# A nanobody against a START domain protein from Sinomicrobium oceani

This site on a START domain-containing protein from Sinomicrobium oceani is mostly β-strand, with acidic, basic and nonpolar side chains close together. A binder has to cover the nonpolar ones without stranding the charges between them.

Target: MNVLIINSLLCILALYNTSDIHQDEWKTVREENGVKISYRWVTSPKGKKAREMKAEFILNTDIPTVIAQFRNARNLIQWSVAAETCEIYPEADNTWETYICFDFPWPLRSRDLITQNELRVSGDTTVILMNSIPQSRPKVTGNKRISSYQAIWRFTPVSKKRIRVVHMVVTYDPPEFPRVLADPIIQNKFITSVERLRQQI

Starting nanobody: EVQLVESGGGLVQAGGSLGLSCSASGLTLSTNDVGWYRQAPGKQREFVARIFSDGYTSYADTVKGRFTISRDNAKNTVYLQMNSLKPEDTAVYYCSSEKTVLGEYWGQGTLVTVSS

Co-folded model of the target and the binder:
Amino acid sequence: MNVLIINSLLCILALYNTSDIHQDEWKTVREENGVKISYRWVTSPKGKKAREMKAEFILNTDIPTVIAQFRNARNLIQWSVAAETCEIYPEADNTWETYICFDFPWPLRSRDLITQNELRVSGDTTVILMNSIPQSRPKVTGNKRISSYQAIWRFTPVSKKRIRVVHMVVTYDPPEFPRVLADPIIQNKFITSVERLRQQI
Amino acid sequence: EVQLVESGGGLVQAGGSLGLSCSASGLTLSTNDVGWYRQAPGKQREFVARIFSDGYTSYADTVKGRFTISRDNAKNTVYLQMNSLKPEDTAVYYCSSEKTVLGEYWGQGTLVTVSS
């Protein structure tokens, strides 16, 4: 979750394009420790261009166990790298809100994210849909509120105690750092978070 | 624009076989997860088979051992080979690209009728 915030700053560098808006194909940029990371360019219904990240990996667990890692604040903090505080606000059996604050050293501002989350089941696949709701809570002095964040976590059984995880995320917030500098950092943090998740399940 | 088009549906007798195809434009199927679903009259749409971008496959229990999903990357096409068909396999079969942050894509469906 926290490793994908930096991708939001692309819009400032967006060039005008003469072509019709089409989704680019996924380009795999890293495959390490059983985690495959790919990027593609996408265009929102409102015409904004952004870069979508996809991560694919296997967990040796069942779906109820992995869902608990997202719906329990202590679990989420333990595996999600750089998350400093987390609050979870239940709404219904299949919806909840999450507040996460990520600590960054000065002169960078700490960031926070508030998401509306929905659990859906389709056949054997379970999906968590996440959408930012930045105005649902007051701003916190010193934090940069992430304003645009959409994500999916998709969990599909492969066998009795193995599930395939696909995570996709896009943000339309402008990037704070050049991608050549930020991408390896985000990728490393995500891979580390997957390793922690594997250890606690 | 993304389009998914199913073909290969028709009438077949119980015990027979039928092959379905799903062709895509505007989307590369080999880098996306693709599923087959079906909807019988008066019933909810149900999962049939899935092929993941890395080549793993998954099947509903009701079709395991009878149906096979496969992909031809050069033709950007996903197939569903249906063997040992039963009357309860009668449905409209849909091809779908699995849900992404931008939504999901569905074909218009192809009808399969299995007579006893």
């Amino acid at each position: 979750m926290n490793v994908l915030i930096i991708n939001s700053l692309l819009c400032i560098l967006a060039l005008y394009n003469t072509s019709d808006i089409h989704q680019d194909e996924w380009k795999t940029v890293r495959e390490e420790n059983g985690v495959k990371i790919s990027y593609r360019w996408v265009t929102s219904p409102k015409g904004k261009k952004a870069r979508e990240m996809k991560a694919e990996f296997i967990l040796n667990t069942d779906i109820p166990t992995v869902i608990a890692q997202f719906r329990n604040a202590r679990n989420l903090i333990q595996w999600s790298v750089a998350a400093e505080t987390c609050e979870i606000y239940p709404e219904a059996d299949n919806t909840w809100e999450t507040y996460i604050c990520f600590d960054f050293p000065w002169p960078l501002r700490s960031r926070d994210l508030i998401t509306q989350n929905e659990l859906r089941v389709s056949g054997d696949t379970t999906v968590i849909l996440m959408n930012s709701i930045p105005q649902s809570r007051p701003k916190v002095t010193g934090n940069k509120r992430i304003s645009s964040y959409q994500a999916i976590w998709r969990f599909t059984p492969v066998s009795k105690k193995r599930i395939r995880v696909v995570h996709m995320v896009v943000t339309y917030d402008p990037p704070e750092f050049p991608r050549v500098l930020a991408d390896p950092i985000i990728q490393n943090k995500f891979i580390t978070s997957v390793e922690r998740l594997r250890q606690q399940i | 624009e993304v389009q998914l088009v199913e073909s290969g549906g028709g009438l077949v007798q119980a015990g027979g076989s039928l092959g379905l195809s799903c062709s895509a434009s505007g989307l590369t199927l080999s880098t996306n997860d693709v599923g087959w679903y079906r909807q019988a009259p008066g019933k909810q749409r149900e999962f049939v088979a899935r092929i993941f971008s890395d080549g793993y496959t998954s099947y509903a229990d009701t079709v395991k051992g009878r149906f096979t999903i496969s992909r031809d990357n050069a033709k950007n096409t996903v197939y569903l080979q249906m063997n040992s068909l039963k009357p309860e396999d009668t449905a409209v079969y849909y091809c779908s690209s699995e849900k992404t942050v931008l939504g999901e894509y569905w074909g218009q469906g192809t009808l399969v009728t299995v007579s006893s």

Numbering runs sequentially along each chain and follows no antibody scheme. Structures and the effects of every substitution are inferred from computation, not measured.

## CDR2 and the tip of CDR3

Step 1 is S53E/Y56D. Binder S53 hydrogen-bonds to target E56 and R164, and binder Y56 rests against target V158. The variant is predicted to bind about as well, and the running best is unchanged. E53 forms a salt bridge with target K54 but sits near the like-charged E56, while D56 pairs with R164. The new ion pairs may just offset that repulsion and the lost packing.

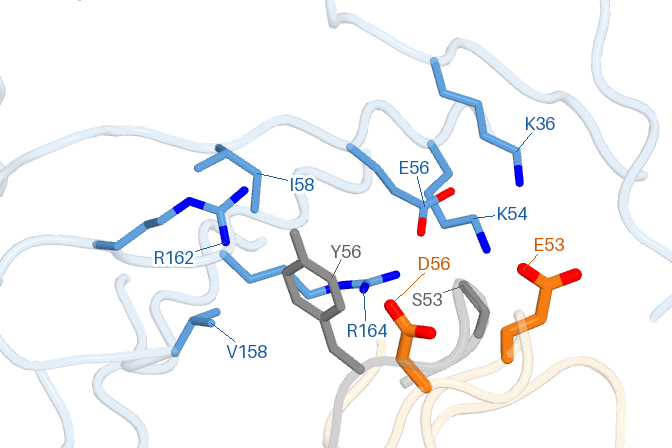
S53E/Y56D near target K54, E56, V158 and R164, with old side chains gray, new ones orange and target residues blue. Only one of the repeated predictions is pictured each time, with dashes for its possible hydrogen bonds; the text counts only contacts that most of the models share.

Step 2 is F52M/L102M. Binder F52 lies on target T156 and R164, and binder L102 on target Q23 and V42. This variant is modelled to bind more tightly and becomes the running best. M52 keeps the same partners, M102 retains V42, and binder Y56 now also reaches target I58. Flexible methionines may settle more easily here, though neither is tested alone.

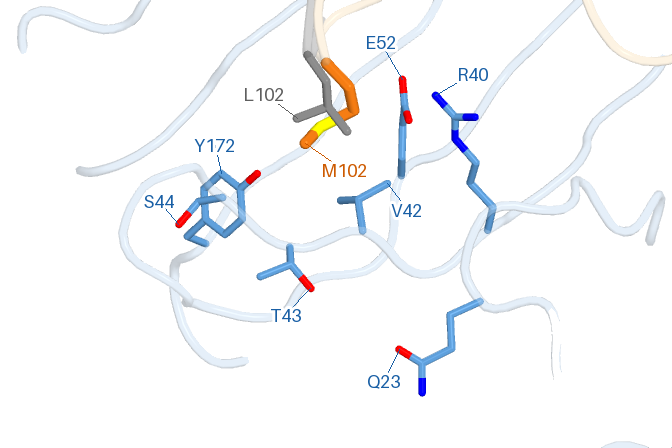
L102M beside target Q23, R40 and V42.

## The charged contacts

Step 3 is D33W/R50Y. Binder D33 forms salt bridges with target R154 and R164. Binder R50 pairs with target D124 and hydrogen-bonds to T125 and the S122 backbone. The expected effect on affinity is strongly detrimental. No reliable binding pose emerges, plausibly because neutral rings replace complementary charges.

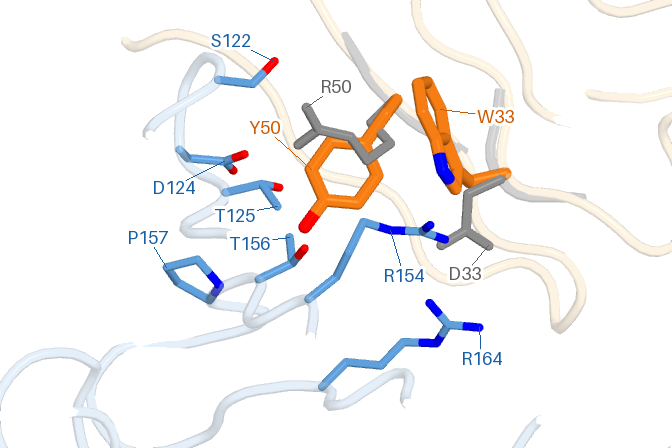
D33W/R50Y overlaid on the earlier design's pose, near target D124, R154 and R164.

Step 4 is D33N/S58H, changing the same aspartate and a serine that hydrogen-bonds to target D124. The pair greatly hurts predicted binding, leaving the nanobody's position uncertain. Asparagine keeps the size of aspartate without its charge, which may matter beside arginines, but the bulkier histidine could also be responsible.

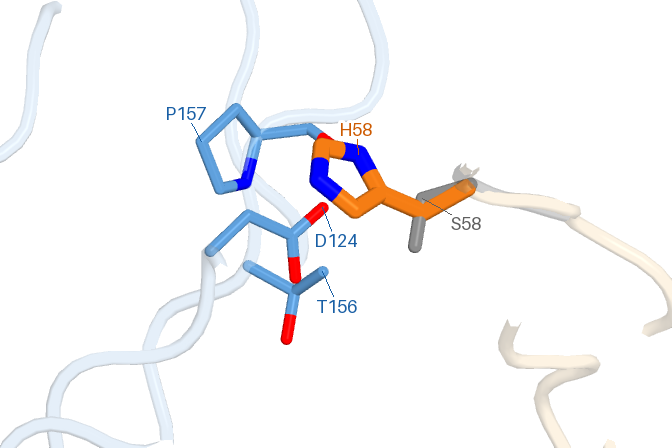
S58H overlaid on the earlier design's pose, near target D124, T156 and P157.

Step 5 is T28S/D54N/E98Y. Binder T28 hydrogen-bonds to target E25, binder D54 pairs with target R164 despite the nearby E56, and binder E98 only grazes target S122 and R154. The variant is predicted to bind far worse, with no dependable pose. Removing acids that face a basic patch is one possible cause.

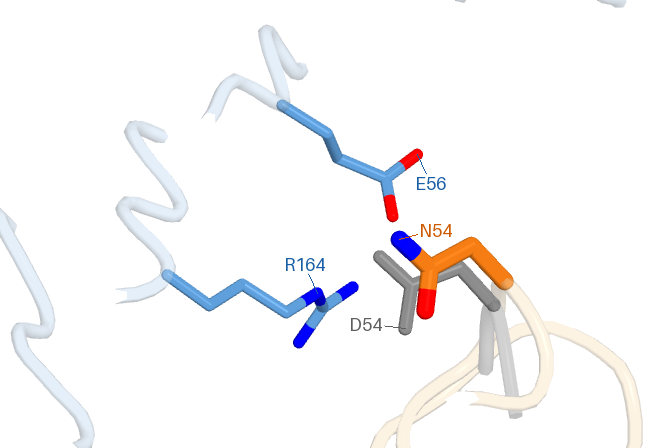
D54N beside target E56 and R164.

## Packing surfaces and their polar neighbours

Step 6 is M52K/V101I. Binder M52 covers target T156 and R164, while binder V101 nestles among target E52, Q150, A151, I152, M168 and V170. Computed binding is much weaker than for the running best, and the complex is poorly defined. Lysine would bring positive charge toward R164, and isoleucine may overfill the space around valine.

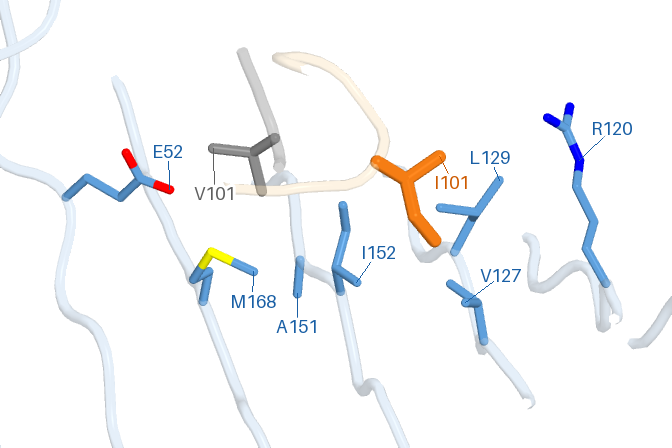
V101I overlaid on the earlier design's pose, near target E52, I152 and M168.

Step 7 is G26Y/R50I/Y56F. Binder G26 has no lasting target contact, R50 holds target D124, and Y56 lies against target I58 and V158. The predicted effect on affinity is severely detrimental, and no clear pose remains. Loss of the R50 salt bridge is a likely contributor, although replacing glycine could also distort CDR1.

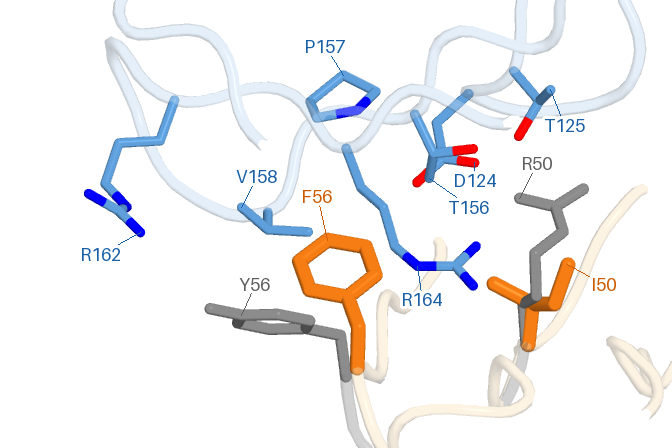
R50I/Y56F overlaid on the earlier design's pose, near target D124, T125 and V158.

Step 8 is D33W/D54S, replacing both binder aspartates that pair with target R164. This badly hurts modelled binding, and the nanobody cannot be placed with confidence. Neither new residue can balance the arginine's charge, which probably matters.

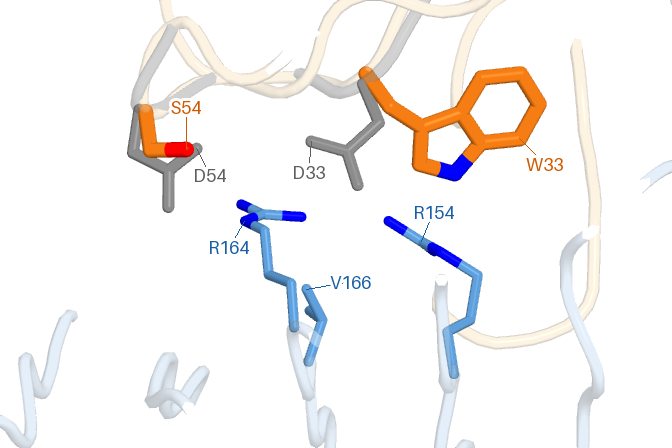
D33W/D54S overlaid on the earlier design's pose, near target R154, R164 and V166.

Step 9 is R50Y/V101M, altering the binder's arginine at target D124 and its valine against target I152 and M168. The variant is expected to bind far worse and has no trustworthy pose. Either the missing charge or the longer side chain at 101 could account for this.

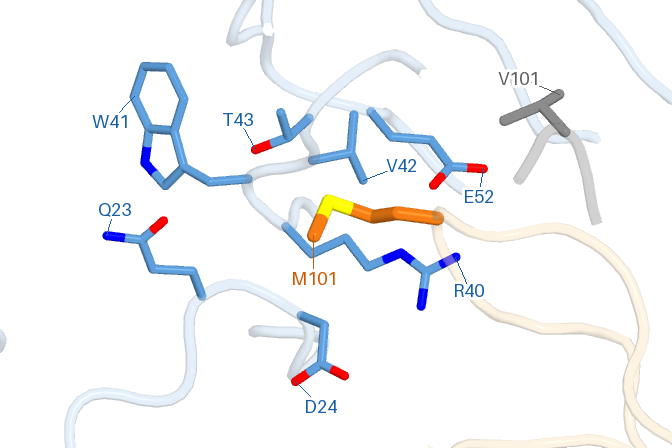
V101M overlaid on the earlier design's pose, near target R40, V42 and E52.

Step 10 is R50H/Y56W, at the binder's contacts with target D124 and with I58 and V158, respectively. Predicted binding falls far below the running best, with no settled pose. Histidine is shorter than arginine and usually neutral, so it is probably a poor partner for D124. The role of tryptophan is unresolved.

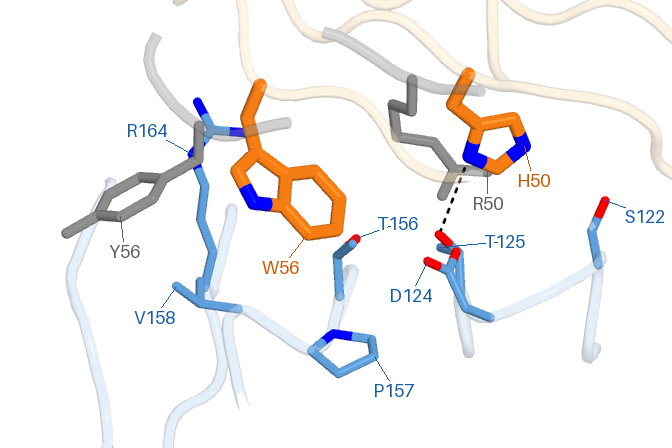
R50H/Y56W near target S122, D124 and V158.

Step 11 is D33N/S58V. Binder D33 faces target R154 and R164, and binder S58 offers its hydroxyl to target D124. The computed effect on affinity is strongly detrimental, and the pose is again uncertain. Both substitutions are modest in size, suggesting that the lost charge or hydroxyl matters more than shape.

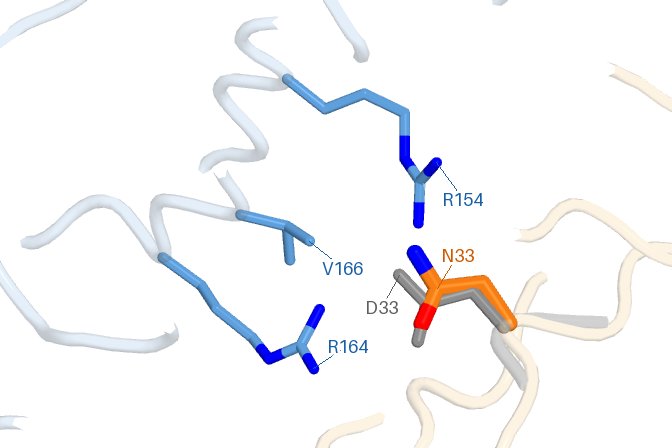
D33N overlaid on the earlier design's pose, near target R154, R164 and V166.

## CDR3 and the flanking loops

Step 12 is G26N/D54F/T100F. Binder G26 makes no steady contact, D54 pairs with target R164, and T100 leans on target M168. Together the substitutions sharply reduce predicted binding and yield no credible pose. A salt bridge is forfeited, and the rings may crowd the sheet.

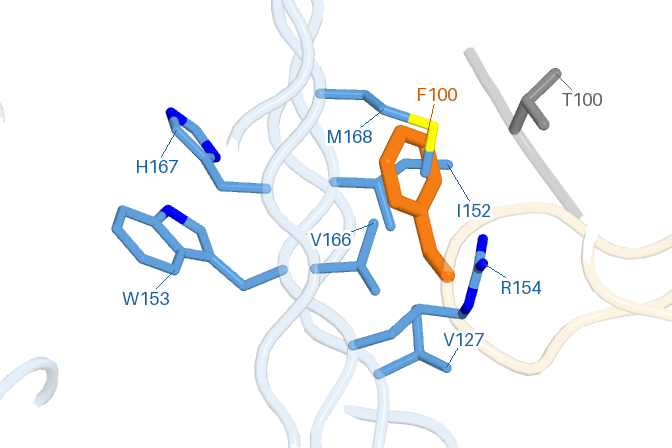
T100F overlaid on the earlier design's pose, near target I152, R154 and M168.

Step 13 is S58Y/E98D/M102R. Binder S58 bonds to target D124, E98 brushes target S122 and R154, and M102 rests on target V42. The variant is modelled to bind far worse, without a reliable pose. Tyrosine may be too large at 58, or arginine may suit the nonpolar contact at 102 poorly.

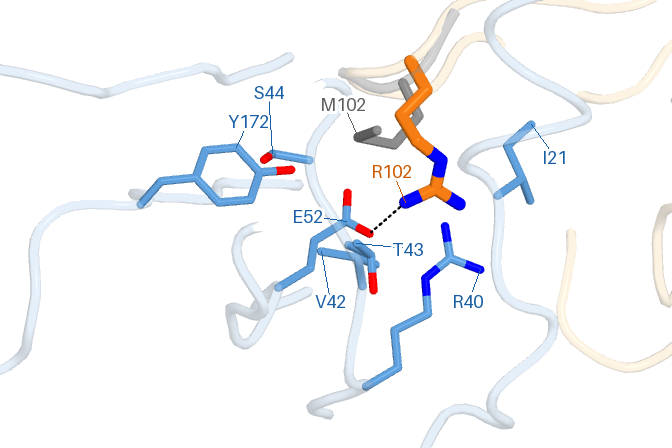
M102R beside target R40, V42 and E52.

Step 14 is S53T/T100S. Binder S53 hydrogen-bonds to target E56 and R164, and T100 sits on target M168. This variant is predicted to bind more tightly and becomes the running best. T53 preserves the hydrogen bonds, while S100 only skims target R40, E52 and M168. Binder E98 gains a salt bridge to target K54, and M52 reaches target V158, although R50 lets go of target T125 and binder K99 leaves target L129 and the like-charged R120. The smaller residue at 100 may let CDR3 reseat, but its contribution is not isolated.

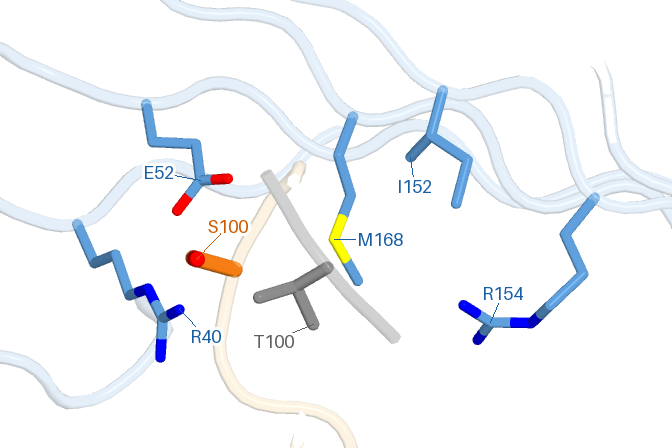
T100S among target R40, E52, R154 and M168.

Step 15 is M52F/E98D/S100G. Binder M52 spans target T156, V158 and R164. E98 pairs with target K54 and R154 and touches M168, while S100 makes only glancing contacts. The expected effect on affinity is detrimental, so the running best stands. D98 keeps R154 but loses K54, plausibly because it is shorter, and G100 remains marginal. F52 gives up V158, and binder Y56 loses target I58 and a hydrogen bond to R162. These losses apparently outweigh the restored contacts of R50 with target T125 and V101 with target V170.

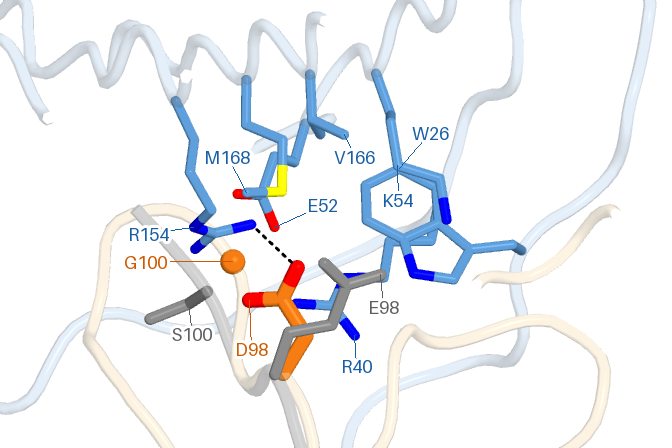
E98D/S100G near target K54, R154 and M168.

Step 16 is T28N/S58T/M102F. Binder T28 hydrogen-bonds to target E25, S58 bonds to target D124, and M102 now lies on target Q150. The combination helps predicted binding and is carried forward. N28 keeps only slight contact with E25, F102 stays on Q150, and binder V101 regains target V170. T58 retains the D124 hydrogen bond and adds packing on V158. A small hydroxyl-bearing residue may therefore suit 58, consistent with the histidine, valine and tyrosine variants, though credit cannot be divided among the three substitutions.

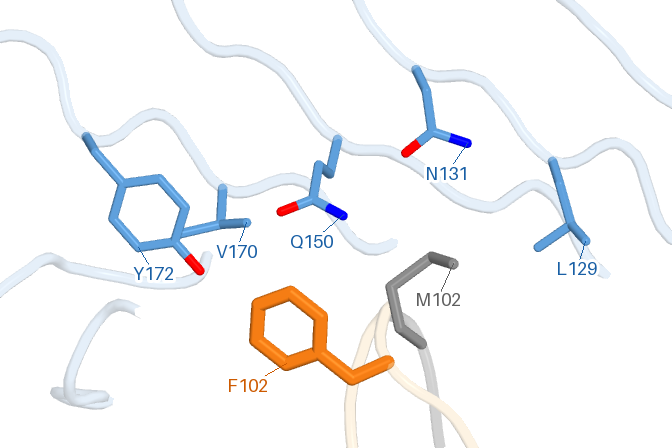
M102F beside target Q150, V170 and Y172.

## The whole interface

The best design overall carries T28N/F52M/S53T/S58T/T100S/L102F. It is predicted to bind far better than the starting nanobody, with a confidently modelled interface.

Final nanobody: EVQLVESGGGLVQAGGSLGLSCSASGLNLSTNDVGWYRQAPGKQREFVARIMTDGYTTYADTVKGRFTISRDNAKNTVYLQMNSLKPEDTAVYYCSSEKSVFGEYWGQGTLVTVSS

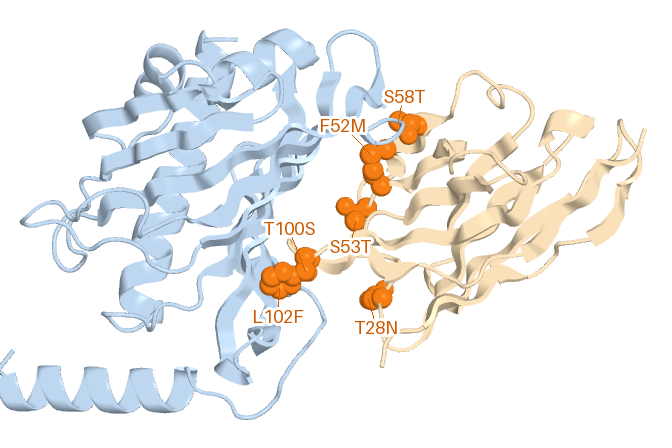
The final complex, with the target pale blue, the binder pale orange and side chains that differ from the start as orange spheres.

The predictions favor keeping complementary charges: aspartates at binder 33 and 54 for target R164, arginine at 50 for target D124, and glutamate at 98 to reach target K54 and R154. They favor threonine at 53 and 58, whose hydroxyls serve target E56 and R164, and D124, respectively.

For packing, they favor methionine at binder 52 across target T156, V158 and R164, and tyrosine at 56 against V158 and R162. In CDR3 they favor a small serine at 100, valine at 101 against target Q150, A151 and M168 through V170, and a nonpolar residue such as phenylalanine at 102.

The changes to avoid are removing the charges at binder 33, 50 or 54, adding positive charge at 52 or 102, placing rings at 58 or 100, and enlarging V101. Each appears only alongside other substitutions, so these cautions are inferences. Overall, the modelled site favors modest changes in shape around a preserved set of salt bridges.